The binder covers a mostly helical surface of a bacterial glutaredoxin domain-containing protein, where prolines and other nonpolar side chains form a patch edged by charged residues and loops.

Target sequence: MQAKIIVYTTPLCAPCEVLKRILTTEGLAFEVRDLMGDEAGAKLMQEQGIRSAPALSINGEIYGGDDLNPDRLVVLLDL

The binder is a nanobody, which starts as: EVQLVESGGGLVKPGGSLRLSCAASGFTIRSYTMFWFRQAPGKEREFVSAILINGRTYYADSVKGRFTISRDNAKNSLYLQMNSLRAEDTAVYYCVTWIFSGGSADFYWGQGTLVTVSS

Structure prediction before any mutation:
Amino acid sequence: MQAKIIVYTTPLCAPCEVLKRILTTEGLAFEVRDLMGDEAGAKLMQEQGIRSAPALSINGEIYGGDDLNPDRLVVLLDL
Amino acid sequence: EVQLVESGGGLVKPGGSLRLSCAASGFTIRSYTMFWFRQAPGKEREFVSAILINGRTYYADSVKGRFTISRDNAKNSLYLQMNSLRAEDTAVYYCVTWIFSGGSADFYWGQGTLVTVSS
Repeated sequence: MQAKIIVYTTPLCAPCEVLKRILTTEGLAFEVRDLMGDEAGAKLMQEQGIRSAPALSINGEIYGGDDLNPDRLVVLLDL
Repeated sequence: EVQLVESGGGLVKPGGSLRLSCAASGFTIRSYTMFWFRQAPGKEREFVSAILINGRTYYADSVKGRFTISRDNAKNSLYLQMNSLRAEDTAVYYCVTWIFSGGSADFYWGQGTLVTVSS
């Protein structure tokens, strides 16, 4: 059973593109939400101390910053 | 001080090949994910390829099968072998790493090397 994954992005976000490419290549389904049009998502990131895109929600838990380094990401997603 | 210096760009005809190099200093390339990005005139920066610490590689669909990322830990260098080049590959190519400093995760970018694919 595949985790529910949401990728929070902004325009012109190189790290966001890396994250999406890794997920796509590994065959993981994900939803993309643009923070420019998602006030709830932006507020959630702020409350969790995540200061910038990208952010990743996995089964409702939100991750950002160092956790999204690709080498940590593969561990986080059990790849 | 972290530095990434790209080289190997130039003018090449369609169907040709080039090998880009990136000399890294101030950190050990073996311990970091390394990336290639490119930026064509008038376009946004575009992901090209990544190589993770464990050796796993990723490619943009547009280059898969034609480009190969690799590294030489002894030379602390990253490479991009580009084969079957097309006009749409014309861009400045950047060597990039993901660096964590001061509680922030940022991409660190080299200065770029220009690849022009033209008749």

Residues are numbered sequentially along each chain, not by an antibody scheme, and CDR1 to CDR3 are the nanobody's variable loops. All structures and binding effects here are computed rather than measured, and may be mistaken. Each trial mutates the working design, meaning the best binder predicted so far.

Q: The binder's Trp98, in CDR3, rests against the target's Pro15, Leu68, Asn69 and Pro70. Would you keep the W98S variant or drop it?

A: Drop it; predicted binding suffers badly. The variant cannot be placed reliably on the target. In this setting, the large ring probably supplies packing that a small serine cannot replace.

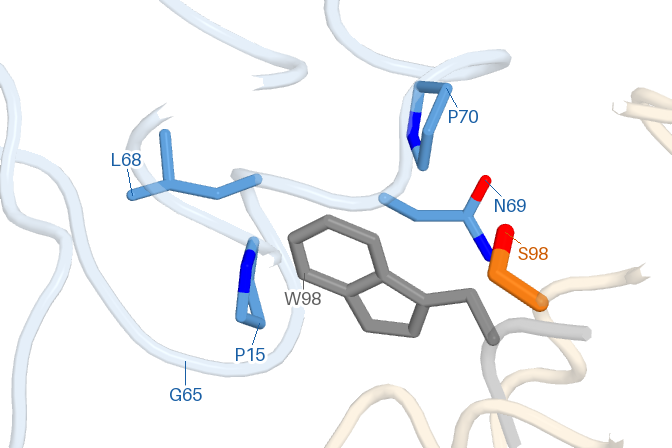
W98S near target Pro15, Leu68, Asn69 and Pro70, with the old side chain gray, the new one orange and target residues blue. Dashes in these pictures mark polar contacts in a single prediction; the text counts only contacts that most of the models share.

Q: Besides Trp98, the binder uses Thr33, which touches target Pro70 and hydrogen-bonds to Asp71, and Phe100, which lies on target Gly65 and Asp66. Is the T33S/W98E/F100D variant a weaker or stronger partner?

A: Apparently neither, by prediction, so the working design stays. Ser33 keeps the hydrogen bond, Glu98 only grazes the target, and Asp100 sits near the like charge of target Asp66. These contacts do not explain why losing both rings is tolerated.

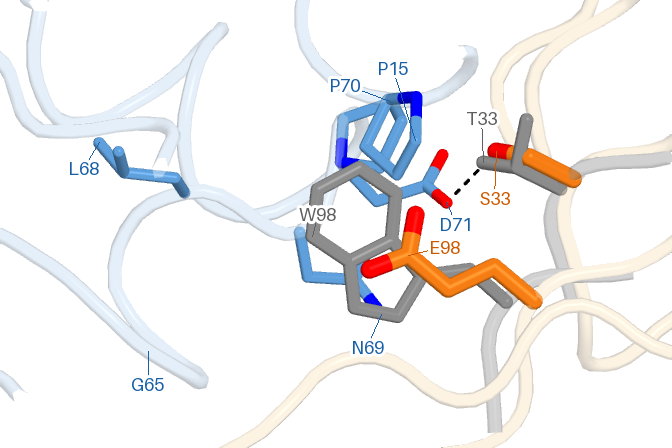
W98E and T33S beside target Asn69, Pro70 and Asp71.

Q: Binder Tyr58, in CDR2, covers target Ile22, Thr25 and Glu26 and hydrogen-bonds to the last. Binder Tyr32 and Ala105 just brush target Asp71 and Gly65, respectively. What's the binding outcome of Y32A/Y58R/A105I?

A: A large predicted reduction, with no dependable model of the complex. Losing Tyr58 is a plausible cause, although the mutations are not tested separately.

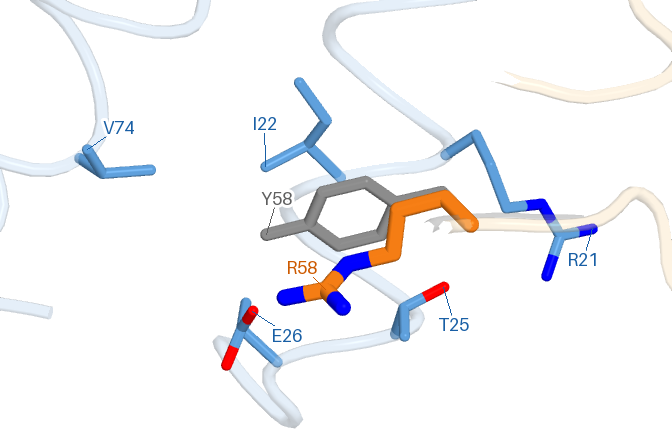
Y58R, laid onto the earlier design's pose, near target Ile22, Thr25 and Glu26.

Q: Binder Phe35 contacts target Val18 and Pro70, and binder Leu52 meets target Pro70, Asp71 and Val74. Binder Arg56 forms a salt bridge with target Glu26 and both touches and hydrogen-bonds to Leu79. What happens when the binder carries F35T/L52V/R56H?

A: Binding is expected to deteriorate sharply, and no trustworthy bound arrangement emerges. Shrinking two nonpolar side chains while giving up a charge pair probably removes too much support.

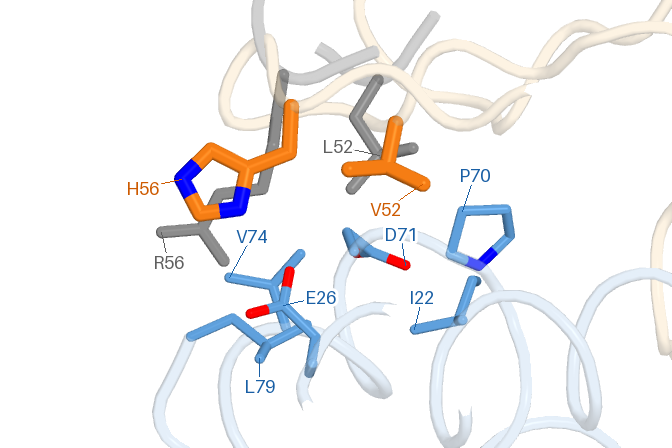
L52V and R56H among target Glu26, Pro70, Val74 and Leu79.

Q: In the binder's CDR3, Phe100 lies against target Gly65 and Asp66, while binder Ser104 has no lasting contact. Would you keep F100S/S104D or drop it?

A: Keep it; predicted binding improves, and this becomes the working design. Ser100 touches and hydrogen-bonds to target Asp66, and Asp104 just reaches target Arg51. A hydroxyl beside an acid and an acid near a base both seem suited to this polar edge, though their shares are not separated here.

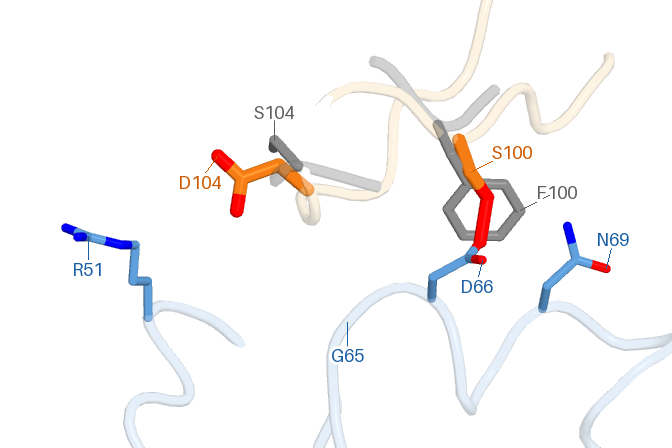
F100S and S104D with target Arg51, Gly65, Asp66 and Asn69.

Q: Binder Arg56 pairs with target Glu26 and leans on Leu79. Is the R56F variant a weaker or stronger partner?

A: Much weaker, it appears from the prediction. Phe56 finds no stable contact. An uncharged ring cannot form the salt bridge, which suggests that arginine's charge and reach matter here.

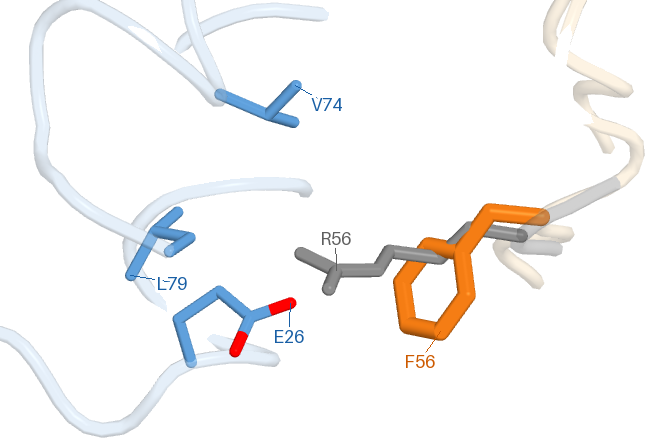
R56F near target Glu26, Val74 and Leu79.

Q: Binder Ala105, in CDR3, only skims target Gly65. What's the binding outcome of A105Y?

A: A predicted improvement, and the mutation joins the working design. Tyr105 settles against target Pro15 and Gly65, while binder Ser100 trades its packing on target Asp66 for a hydrogen bond to Asn69. Aromatic rings sit well against proline, and this one probably covers surface that alanine leaves open.

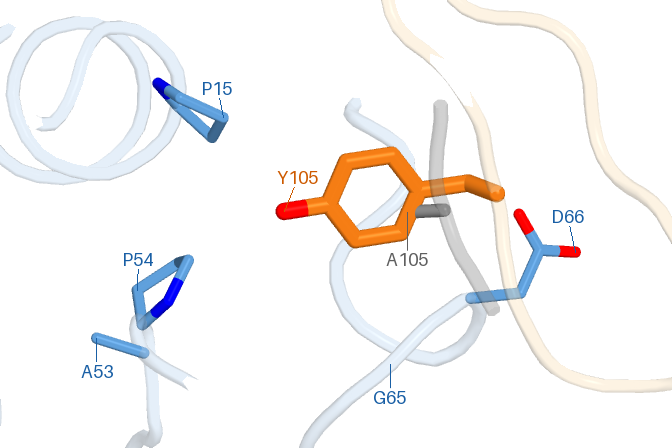
A105Y beside target Pro15, Pro54, Gly65 and Asp66.

Q: Binder Ile53, in CDR2, touches target Asp71 and hydrogen-bonds to it through its own backbone. What happens when the binder carries I53P?

A: Computed binding deteriorates greatly, and the binder's placement becomes uncertain. Proline lacks a backbone NH to donate and restricts the chain, so it may both break the bond and distort the loop.

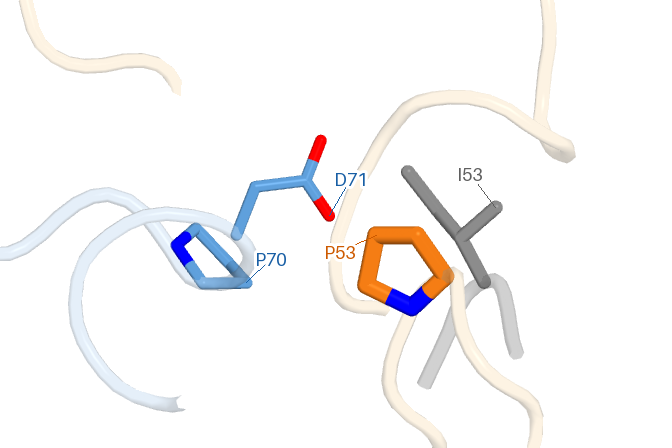
I53P next to target Pro70 and Asp71.

Q: Binder Thr33 contacts target Pro70 and Asp71. In CDR3, Ile99 has no regular partner, and Gly103 shares a backbone-to-backbone hydrogen bond with target Asp66. Would you keep T33S/I99M/G103L or drop it?

A: Drop it; modelled binding suffers. Ser33 still bonds to target Asp71 and Met99 remains unengaged, but Leu103 meets target Gly49 in place of the backbone bond. Binder Trp98 gains packing yet loses a hydrogen bond it has acquired to target Asp66, and binder Leu52 loses contacts. Glycine may allow a loop shape that leucine disfavors.

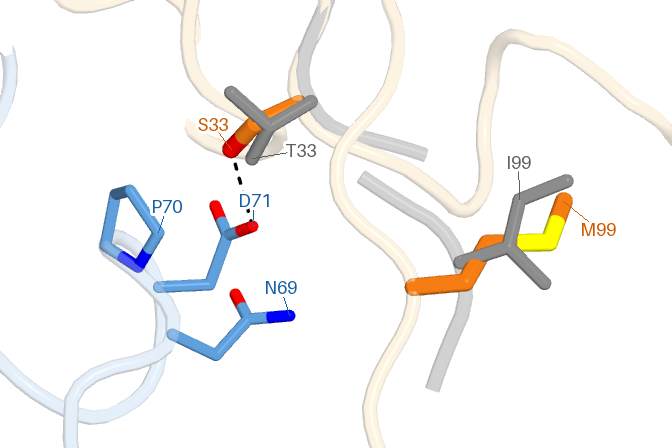
T33S and I99M with target Asn69, Pro70 and Asp71.

Q: Binder Ile53 holds target Asp71, and binder Tyr105 covers target Pro15 and Gly65. Is I53T/Y105L a weaker or stronger partner?

A: Weaker, the prediction suggests. Thr53 adds a hydrogen bond to target Asp71, while Leu105 contacts target Gly65, Asp66 and Asn69 but misses Pro15. Binder Trp98 and Ser100 each lose a hydrogen bond, so removing the ring may unsettle CDR3.

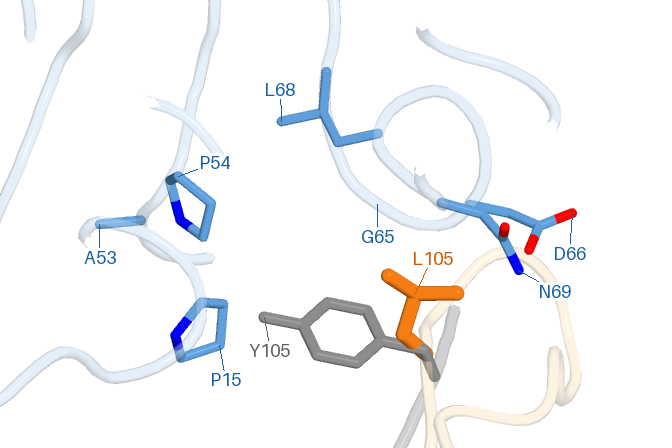
Y105L among target Pro15, Gly65, Asp66 and Asn69.

Q: Binder Arg56 and Tyr58 both engage target Glu26, and binder Phe107 sits on target Ala14 and Pro15. What's the binding outcome of R56K/Y58W/F107Y?

A: A steep predicted reduction, without a reliable bound structure. Each swap looks conservative, but lysine is shorter than arginine and tryptophan lacks tyrosine's hydroxyl. The fit around target Glu26 may depend on such details, though no single mutation can be blamed.

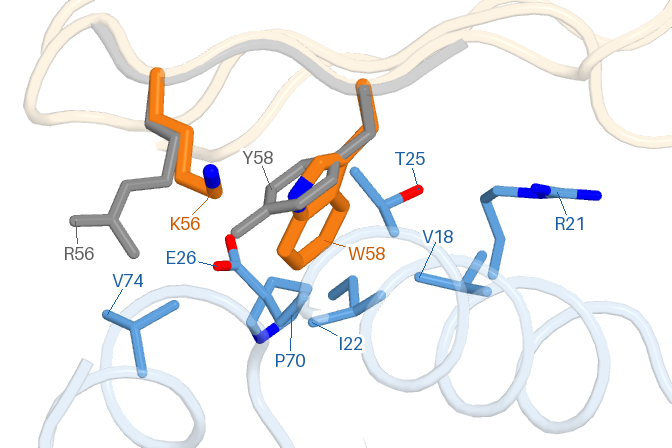
Y58W and R56K, laid onto the earlier design's pose, near target Ile22, Thr25 and Glu26.

Q: Binder Thr33 touches target Pro70 and bonds to Asp71, while binder Asn54 and Tyr59 graze target Asp71 and Arg21, respectively. What happens with T33A/N54T/Y59P?

A: Binding is predicted to deteriorate. Ala33 keeps the proline contact but has no hydroxyl for the bond, and Thr54 and Pro59 remain marginal. Binder Trp98 gains other contacts, but it and Gly103 lose their bonds to target Asp66. The missing hydroxyl or the rigid new proline could be responsible.

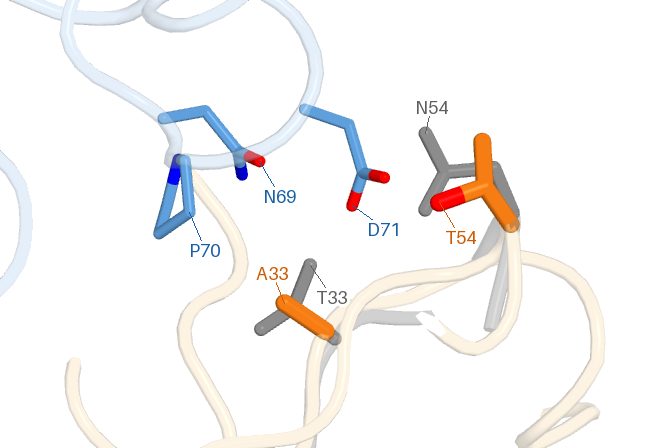
T33A and N54T near target Asn69, Pro70 and Asp71.

Q: Binder Thr33 bonds to target Asp71 through its side chain, and binder Ile53 through its backbone. Would you keep T33S/I53T or drop it?

A: Either way; predicted binding hardly shifts, and the working design is unchanged. Ser33 preserves threonine's contacts and Thr53 adds a bond to target Asp71. Binder Leu52 slips off target Asp71 and Val74, perhaps cancelling that gain.

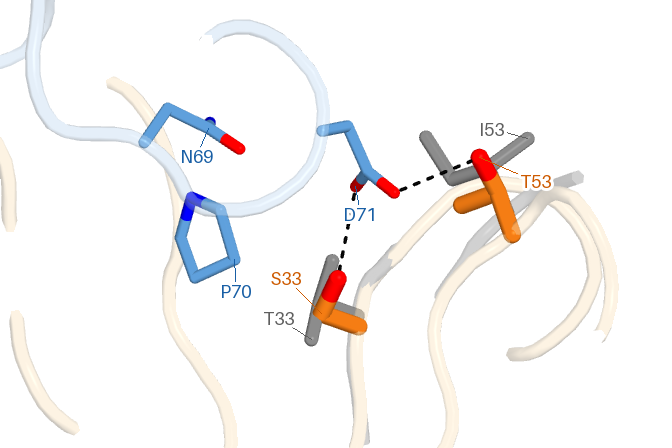
T33S and I53T beside target Pro70 and Asp71.

Q: In the working design, Asp104 forms a salt bridge with target Arg51. Binder Ile53 meets target Asp71, and binder Tyr105 meets target Pro15 and Gly65. Is I53T/D104S/Y105L a weaker or stronger partner?

A: Weaker, as modelled. Thr53 again adds its bond, but Ser104 has no steady partner and Leu105 retains only target Gly65. Several CDR3 hydrogen bonds also vanish, so losses along that loop likely outweigh the gain.

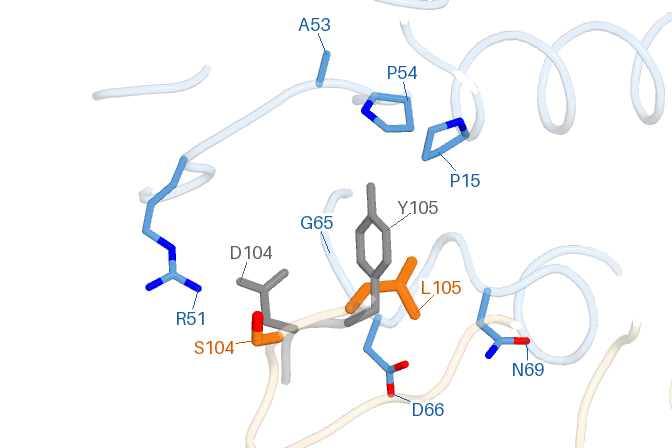
Y105L and D104S with target Pro15, Arg51 and Gly65.

Q: Binder Asp104, paired with target Arg51, has nearly the same shape as asparagine. What's the binding outcome of D104N?

A: A predicted reduction. Asn104 makes no lasting contact, and binder Ser100 and Gly103 lose bonds to target Asn69 and Asp66, respectively. Because size barely changes, the negative charge appears to be what counts, possibly by anchoring the loop.

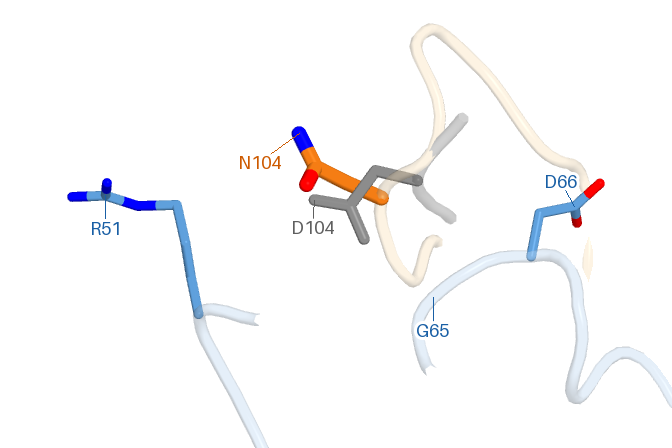
D104N near target Arg51, Gly65 and Asp66.

Q: Binder Trp98 now bonds to target Asp66 and lies along Leu68, Asn69 and Pro70. Binder Phe107 contacts target Ala14 and Pro15. What happens when the binder carries W98D/F107Y?

A: Binding probably deteriorates, according to the prediction. Tyr107 keeps the ring's contacts and adds target Val18, but Asp98 lands near target Asp71, and binder Ser100 loses its hydrogen bonds. Lost packing and charge repulsion may contribute, although the earlier variant containing Glu98 shows that an acid here is sometimes tolerated.

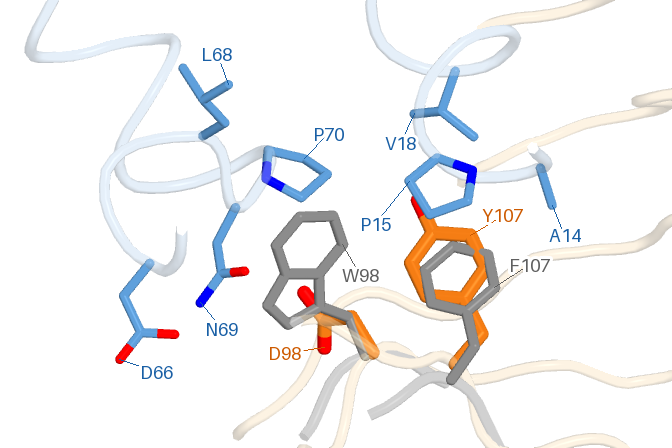
W98D and F107Y among target Ala14, Pro15, Val18 and Pro70.

Q: Binder Trp98 spans target Asp66, Leu68, Asn69 and Pro70, and methionine offers a flexible nonpolar substitute. Would you keep W98M or drop it?

A: Drop it; computed binding suffers. Met98 reaches only target Asn69 and Pro70, while binder Phe35 and Leu52 lose target Pro70 and Val74, respectively. Methionine seems to replace part of the packing and none of the hydrogen bonding.

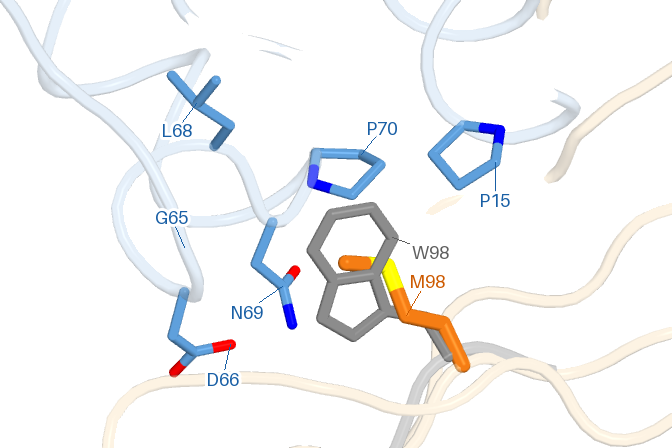
W98M beside target Asp66, Leu68, Asn69 and Pro70.

Q: Binder Ser31 has no stable contact, Thr33 meets target Pro70 and Asp71, and binder Trp98 still spans target Asp66, Leu68, Asn69 and Pro70. Is S31D/T33S/W98S a weaker or stronger partner?

A: Stronger, it appears from the prediction, and it becomes the working design. Ser98 bonds to target Asn69 and touches Pro70. Binder Ser33 holds target Asp71 through both backbone and side chain, while binder Asp31 only grazes it. CDR2 contacts shift too: Leu52 leaves target Pro70 and Asp71 for Ile22, binder Ile53 loses its backbone bond, and binder Asn54 gains target Val74 and Leu79.

W98S alone fares very poorly in the starting design, so context evidently matters. Tyr105 may now supply the packing that tryptophan once provided, but none of these mutations can take the credit alone.

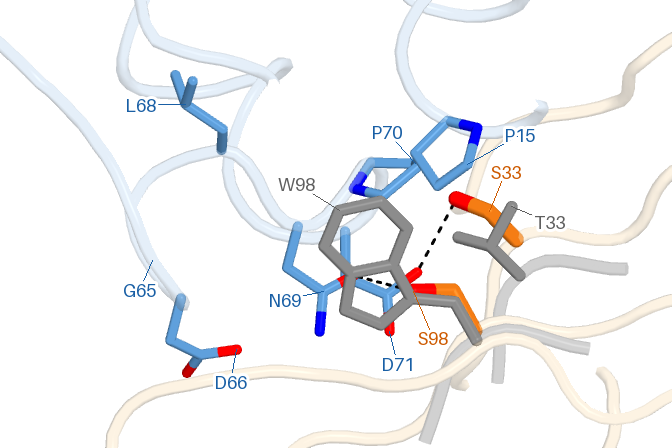
W98S and T33S with target Asn69, Pro70 and Asp71.

Q: Binder Ser100 hydrogen-bonds to target Asp66 and Asn69. What's the binding outcome of S100L?

A: A large predicted reduction, so serine stays. Leu100 finds no steady partner, and contacts rearrange in CDR1 and CDR2. A bulky nonpolar side chain probably suits this polar spot poorly, since it can replace neither bond.

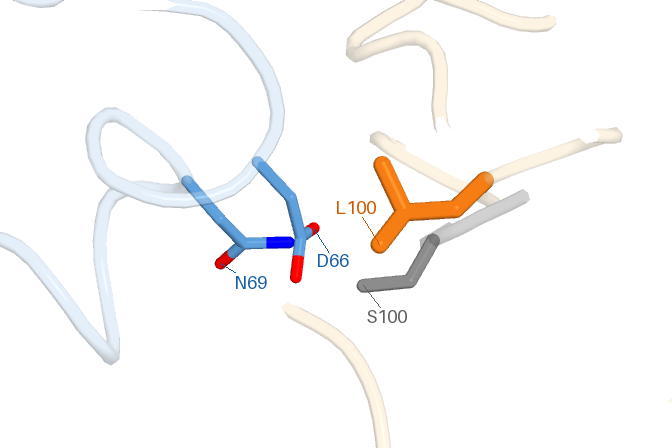
S100L near target Asp66 and Asn69.

The best design overall carries S31D/T33S/W98S/F100S/S104D/A105Y and is predicted to bind far better than the start.

Its sequence is: EVQLVESGGGLVKPGGSLRLSCAASGFTIRDYSMFWFRQAPGKEREFVSAILINGRTYYADSVKGRFTISRDNAKNSLYLQMNSLRAEDTAVYYCVTSISSGGDYDFYWGQGTLVTVSS

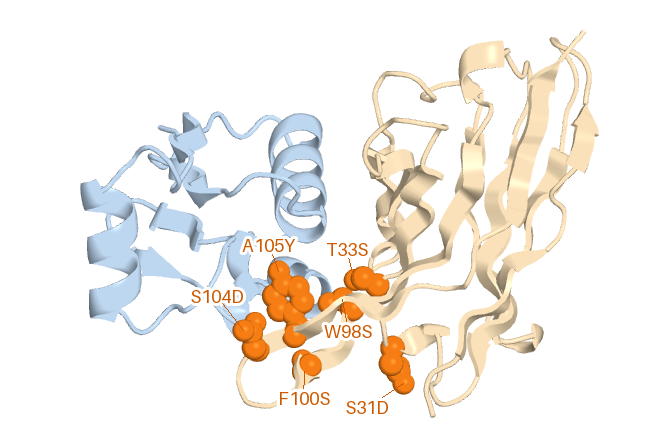
The whole final complex, with the target pale blue, the binder pale orange and side chains that differ from the start as orange spheres.

For this target, the predictions favor aromatic cover over the nonpolar patch, with matched polar groups around it. Binder Phe35, Tyr105 and Phe107 together cover target Ala14, Pro15, Val18 and Pro70. The framework's Phe37, Phe47 and Trp109 add packing, and its Asp61 pairs with target Arg21, though no trial tests these.

At the edges, the predictions favor an acid at binder position 104 facing target Arg51, and arginine at binder position 56 with tyrosine at 58 facing target Glu26. Small hydroxyl side chains suit binder position 100, beside target Asp66 and Asn69, and binder position 33, beside target Asp71. Glycine at binder position 103 appears to support a backbone bond. Binder position 98 depends on its surroundings, with tryptophan favored over single replacements and serine accepted in the final combination.

The modelled results argue against large nonpolar side chains at binder positions 56 and 100, proline at 53, and removing the charge at 104. Variants that replace Tyr58 or put leucine in place of Tyr105 also fare worse, though that evidence comes only from combined mutations.